Biochemist: What surface does this minibinder cover?

Structural biologist: A mostly helical face of a K Homology domain-containing protein from unclassified Candidatus Altiarchaeales, where arginines and lysines flank a hydrophobic patch. All structures and binding outcomes here are computed, not measured.

Biochemist: The target sequence is: MNYLKIPGERIAVLIGENGKTKRDIEEKTHTILVIEESVVTIDSEPENSFMELTAKDIVLAVGRGFNPVIAMNLLNENNILEIIQLNNFFHTKKSAARIKGRIIGREGRTKKFIQQITGCYISVYGKTVAIIGRYDDVHLAREAIDMLLSGSKHSSVYKFLERKRHEQMEDRRRAMAW

The starting binder is: SEALEEAMEKNDDEFNQAMAEAQKALEEAGNVTPDSLFAAFRKVYKPHKPEEDELDRLKAEQEALEGQ

Folding the sequences together gives this model.
Amino acid sequence: MNYLKIPGERIAVLIGENGKTKRDIEEKTHTILVIEESVVTIDSEPENSFMELTAKDIVLAVGRGFNPVIAMNLLNENNILEIIQLNNFFHTKKSAARIKGRIIGREGRTKKFIQQITGCYISVYGKTVAIIGRYDDVHLAREAIDMLLSGSKHSSVYKFLERKRHEQMEDRRRAMAW
Amino acid sequence: SEALEEAMEKNDDEFNQAMAEAQKALEEAGNVTPDSLFAAFRKVYKPHKPEEDELDRLKAEQEALEGQ
Repeated sequence: MNYLKIPGERIAVLIGENGKTKRDIEEKTHTILVIEESVVTIDSEPENSFMELTAKDIVLAVGRGFNPVIAMNLLNENNILEIIQLNNFFHTKKSAARIKGRIIGREGRTKKFIQQITGCYISVYGKTVAIIGRYDDVHLAREAIDMLLSGSKHSSVYKFLERKRHEQMEDRRRAMAW
Repeated sequence: SEALEEAMEKNDDEFNQAMAEAQKALEEAGNVTPDSLFAAFRKVYKPHKPEEDELDRLKAEQEALEGQ
């Protein structure tokens, strides 16, 4: 048995229309979600207890602002969820709104660029940034976000991402030469 | 230091607006890939001597004010 608390306004998203989202999570993880106010309890038969952690990550991702369809990508064992707490950065001379605005960008364009380059899904919600993707892709997206949190110019972050792609191509060429 | 930060933010805003327009054009053309996004970035990104000169000017003014 596992449990977690998510923002109350995210509970309706977790349940979904006519309970469809909750049932889909339960069916695909072989778990039972019991929701009382903002607390989600995750339980299972003993033979399925290993899936409780996956279900917990899906619920957590929904709680951090992900669409449930995107959160369900965590059923693939190659995908991970990483959460960056923004509280540590609010005391570095910038307001919370300004810091989140740098990550999202005008019309969401900065976040969209990072997602499209890294292949990750990114959610900025409340005081967190959550990332879903493959381990090495999540690491790259995390570095880009850390640069934005530290005050780097957006063009510098994009140049960093371009350099990392170039390094990946060089590494692949060297590996193939063996 | 506020003047330097404002100059850096203006430079960043100009880049972001030009990049947003390029991204929108790629979306409308149905041609959004990592390669096309980086190609758009290269066209928008300008190593700006004018912005570097403005930053140098602001630093020189700040040093003169802090001097004797």

How do they meet?

Structural biologist: The 68-residue binder lays two helices across target Phe113, Ile117 and Tyr158, with salt bridges around them. Residues numbered 98 or above are always the target's.

Biochemist: What does N16L/F38L do?

Structural biologist: It is predicted to boost binding. In helix 1, Leu16 rests against target His154, as asparagine does. In helix 2, Leu38 keeps Ile117, Glu162 and Arg165 but gives up Phe113 and Leu161. Leucine may fit either site more comfortably, though neither swap is tested alone. This becomes the working design.

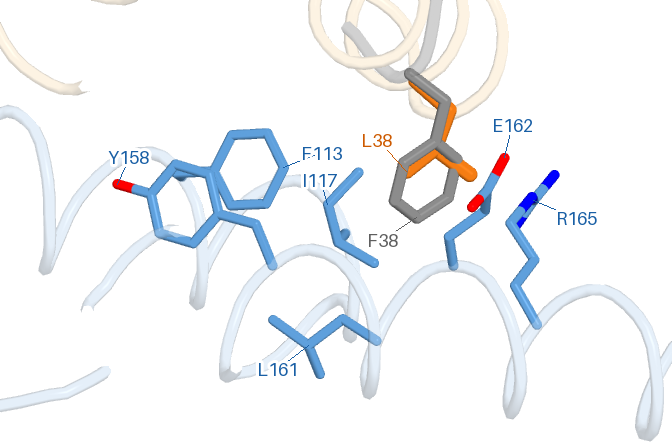
F38L, with the old side chain gray, the new one orange, and target residues including Phe113, Ile117 and Arg165 blue. Only one of the repeated predictions is pictured each time, with dashes for its possible hydrogen bonds; some don't hold up in repeat predictions, and the text doesn't count them.

Biochemist: And N11W/K24W?

Structural biologist: That variant comes out far behind in the prediction. Asn11 and Lys24 in helix 1 only graze target Lys153 and Arg109, respectively. With two tryptophans there is no reliable pose, so excess bulk is only a guess.

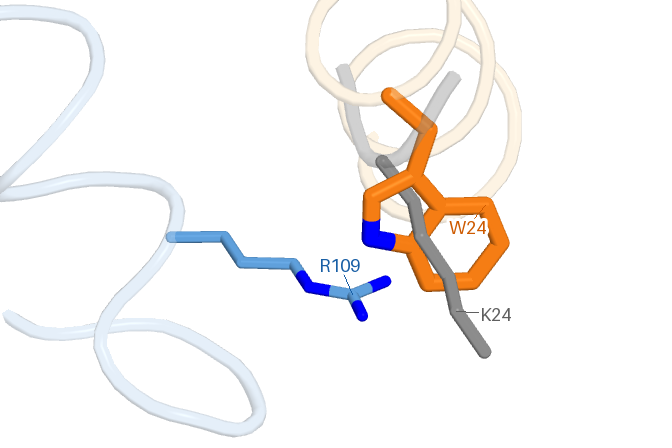
K24W beside target Arg109.

Biochemist: What about N11S/Q23M?

Structural biologist: The predicted effect is positive, and both swaps are kept. Ser11 still just brushes target Lys153. Where Gln23 meets only Arg109, Met23 also reaches Lys112 and Phe113, plausibly extending the hydrophobic interface with its flexible, nonpolar chain. Binder Phe41 gains Phe113, while Ala20 loses Arg109 and Leu37 loses Ile117.

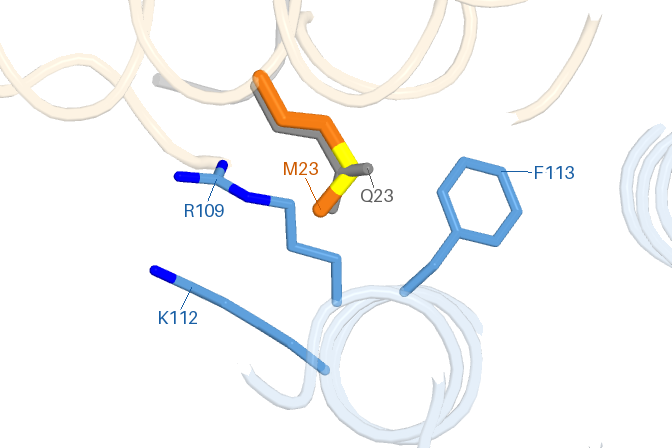
Q23M with target Arg109, Lys112 and Phe113.

Biochemist: How does A20F/K24Q/F41Y fare?

Structural biologist: It is far inferior by the score. Phe20 reaches target Arg106, Glu107 and Arg109, well beyond alanine's range, and Gln24 stays marginal. Tyr41 keeps Tyr158, Lys159 and Glu162 but loses Phe113. Its hydroxyl may suit that patch poorly, or Phe20 may crowd the interface.

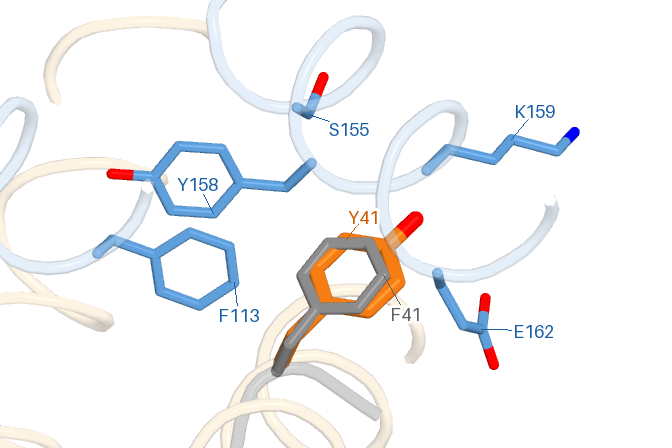
F41Y among target Phe113, Tyr158, Lys159 and Glu162.

Biochemist: And D12N/E27R/F41Y?

Structural biologist: It is predicted to bind much worse, and cannot be placed with confidence. In the working design, helix 1 forms salt bridges from Asp12 to target Arg102 and from Glu27 to Arg109 and Lys112. Neutralizing one acid and reversing the other's charge probably suits this basic surface badly, and Tyr41 may contribute.

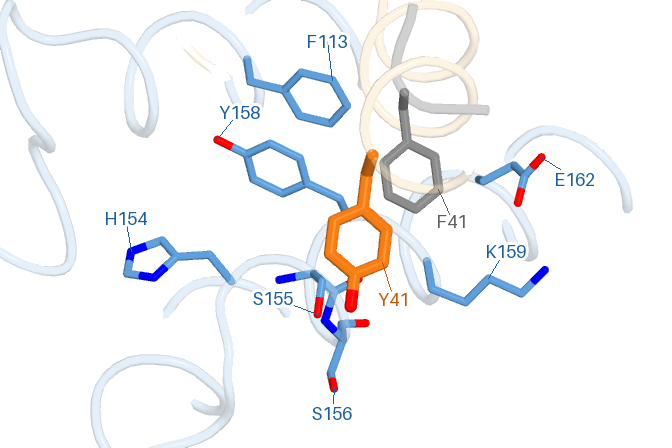
F41Y laid onto the earlier design's pose, near target Phe113, Tyr158 and Glu162.

Biochemist: What happens with F15N/F41N?

Structural biologist: The pair is predicted to diminish binding sharply. Binder Phe15 lies against target His154, Ser155 and Tyr158, and Phe41 meets Tyr158 from the other helix. Small, polar asparagines presumably cannot replace that aromatic packing, though no dependable pose emerges.

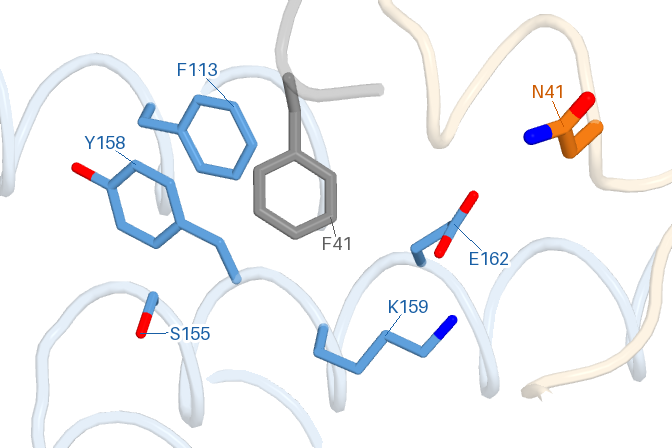
F41N overlaid on the earlier design's pose, with target Phe113, Tyr158 and Lys159.

Biochemist: And A20W/V32E/P34E?

Structural biologist: The predicted effect is strongly negative, with the binder's placement uncertain. Val32 in the loop normally touches target Gln116, and Pro34 in helix 2 touches Arg165. Glutamates may disturb this nonpolar turn, or tryptophan may be too large where Ala20 skims Arg109.

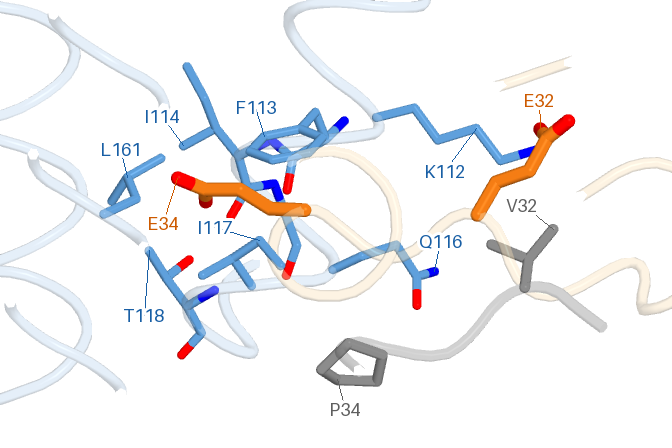
P34E/V32E on the earlier design's pose, near target Phe113, Gln116 and Ile117.

Biochemist: What of L16V/E51K/D56E?

Structural biologist: It comes out ahead in the prediction and becomes the working design. Val16 keeps target His154 and adds Arg106. In helix 2, Glu56 forms a salt bridge with Lys153, perhaps because it reaches farther than aspartate, while position 51 has no stable contact either way. Binder Gln17 gains a hydrogen bond to Arg106, and Ala20 and Lys24 settle against Arg109, although Met8 loses Lys153. No single swap can take the credit.

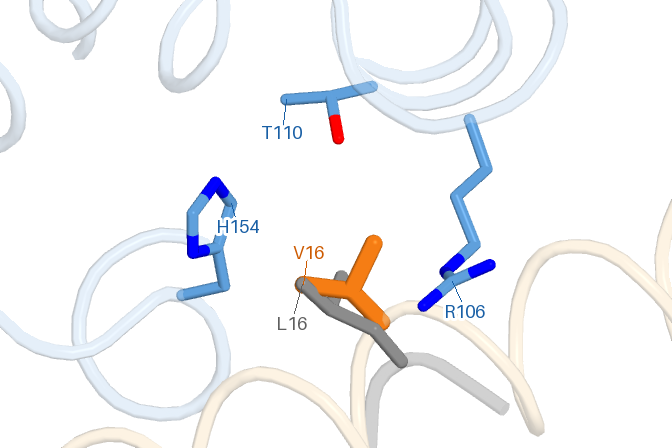
L16V with target Arg106, Thr110 and His154.

Biochemist: How about M19Y/V32L?

Structural biologist: By the score, it is much inferior. Tyr19 in helix 1 touches target Phe113 and Tyr158 just as methionine does, but binder Phe41 loses Phe113. Leu32 shifts from Gln116 to Lys112. A rigid ring may disrupt the central packing, but these modest changes hardly explain so large a drop.

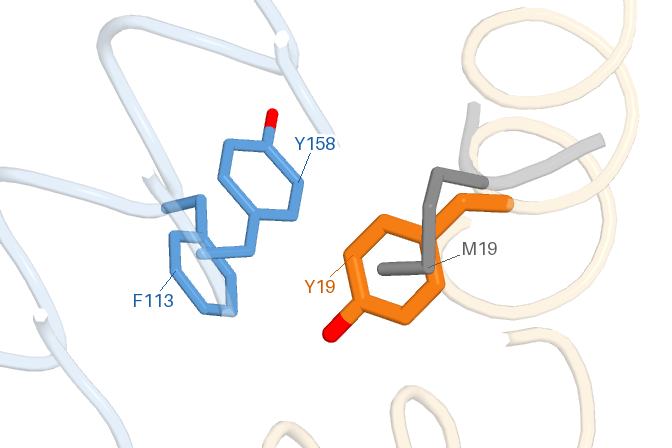
M19Y with target Phe113 and Tyr158.

Biochemist: And Y45A/E52V?

Structural biologist: This variant is predicted to bind worse. In helix 2, Tyr45 lies against target Ser155 and Lys159, while Glu52 touches Lys153 and hydrogen-bonds to Ser155. Neither smaller replacement holds a contact, and the Glu56 salt bridge goes too, suggesting that this stretch loosens.

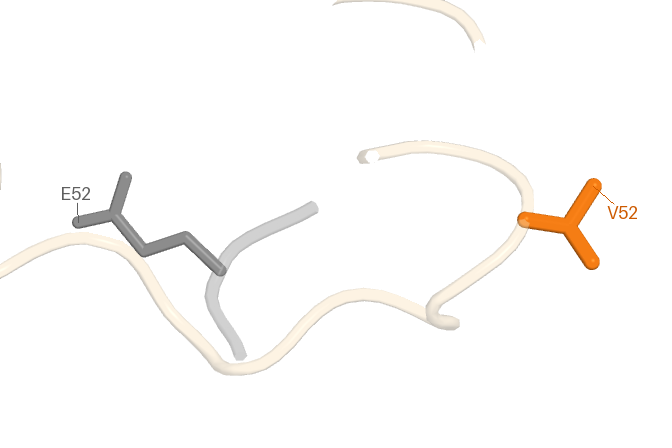
E52V, with the old binder laid onto the new pose and no target residue close enough to draw.

Biochemist: What does F15I/D35R/R42M do?

Structural biologist: It falls far behind in the prediction. Ile15 keeps only target Ser155, losing His154 and Tyr158. In helix 2, Arg35 forfeits aspartate's salt bridge to Arg165, and Met42 touches Glu162 without pairing charges. Binder Asp12 also slips from Arg102 and His154 to Ser155. Any of these losses could matter.

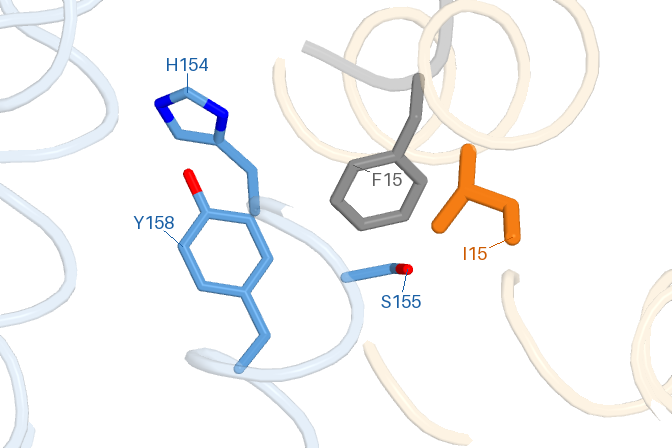
F15I beside target His154, Ser155 and Tyr158.

Biochemist: And K24D/L37W?

Structural biologist: It is predicted to diminish binding greatly. Asp24 trades lysine's contact with target Arg109 for a salt bridge to Lys112. Trp37 keeps Phe113 and Ile117 but exchanges Gln116 for Glu162. Its bulk may shift the binder, since Asp12 loses its bridge to Arg102 and Gln17 its hydrogen bond to Arg106.

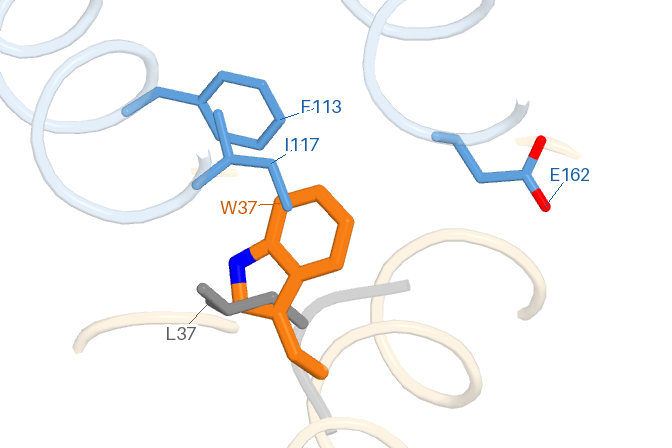
L37W, with the old binder laid onto the new pose, near target Phe113, Ile117 and Glu162.

Biochemist: What about E9N/D35N/L37F?

Structural biologist: The predicted effect is heavily negative, and no trustworthy pose results. Asparagines lack the charges that pair Glu9 with target Arg98 and Asp35 with Arg165. Phenylalanine might also crowd Leu37's place against Phe113 and Ile117.

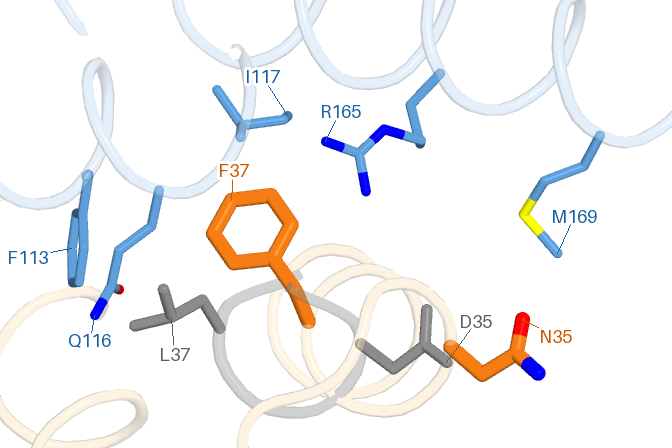
L37F/D35N with target Phe113, Ile117 and Arg165.

Biochemist: And D12N/E27M?

Structural biologist: It is predicted to bind far worse, with the pose unresolved. Both swaps remove acids, Asp12 facing target Arg102 and His154, and Glu27 facing Arg109 and Lys112. Asparagine nearly preserves aspartate's shape, so lost charge is a likely cause, at either site or both.

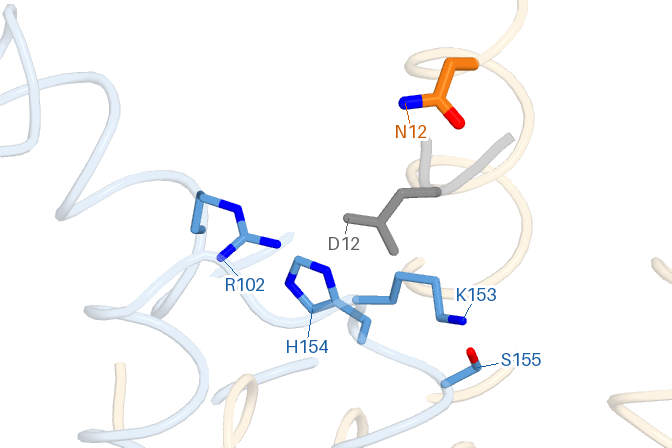
D12N on the earlier design's pose, with target Arg102, Lys153 and His154.

Biochemist: How does V16Q/R42Q compare?

Structural biologist: It is about level by the score, so the working design stays. Gln16 keeps target Arg106 and His154 and adds a hydrogen bond to the latter. Gln42 replaces the salt bridge to Glu162 with a hydrogen bond. Binder Lys24 loses Arg109 and Leu37 loses Ile117, so gains and losses may cancel.

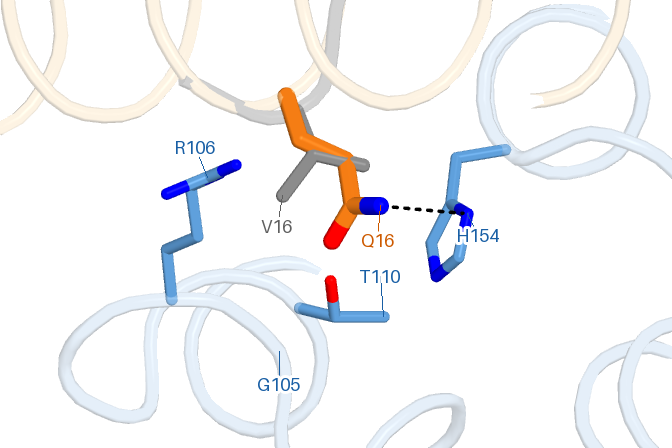
V16Q with target Arg106, Thr110 and His154.

Biochemist: And P34K/F41K?

Structural biologist: That comes out far behind in the prediction, without a credible pose. Lysines replace Pro34 beside target Arg165 and Phe41 against Phe113 and Tyr158, probably bringing repulsion to one site and a buried charge to the other.

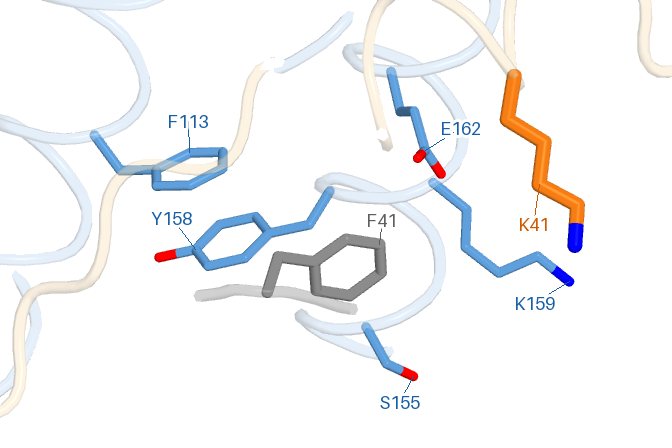
F41K on the earlier design's pose, with target Phe113, Tyr158 and Lys159.

Biochemist: Which design is best overall?

Structural biologist: The one carrying N11S/N16V/Q23M/F38L/E51K/D56E, which is predicted to bind far better than the start, with a confidently modelled interface. Its sequence is: SEALEEAMEKSDDEFVQAMAEAMKALEEAGNVTPDSLLAAFRKVYKPHKPKEDELERLKAEQEALEGQ

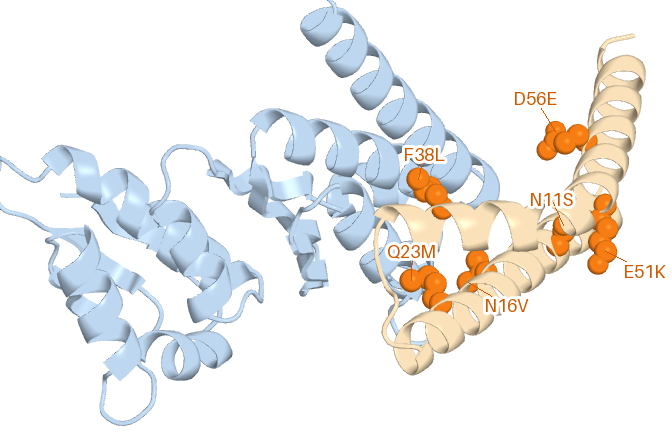
The final complex, with the target pale blue, the binder pale orange, and side chains that differ from the start as orange spheres.

Biochemist: So what does this target want from a binder?

Structural biologist: The swaps come in groups, so individual roles are inferred. The predictions favor a hydrophobic center over target Phe113, Ile117 and Tyr158: phenylalanines at binder positions 15 and 41, methionines at 19 and 23, and leucines at 37 and 38. Around it they favor acids facing the target's basic residues, namely Glu9, Asp12, Glu27, Asp35 and Glu56. Val32 and Pro34 hold the turn against the target, and Tyr45 and Glu52 cover Ser155. Positions 16 and 42 tolerate a joint change to glutamine. The predictions disfavor variants that strip those acids, put polar groups at 41, charge the turn, or add bulky rings at 19, 20 or 37.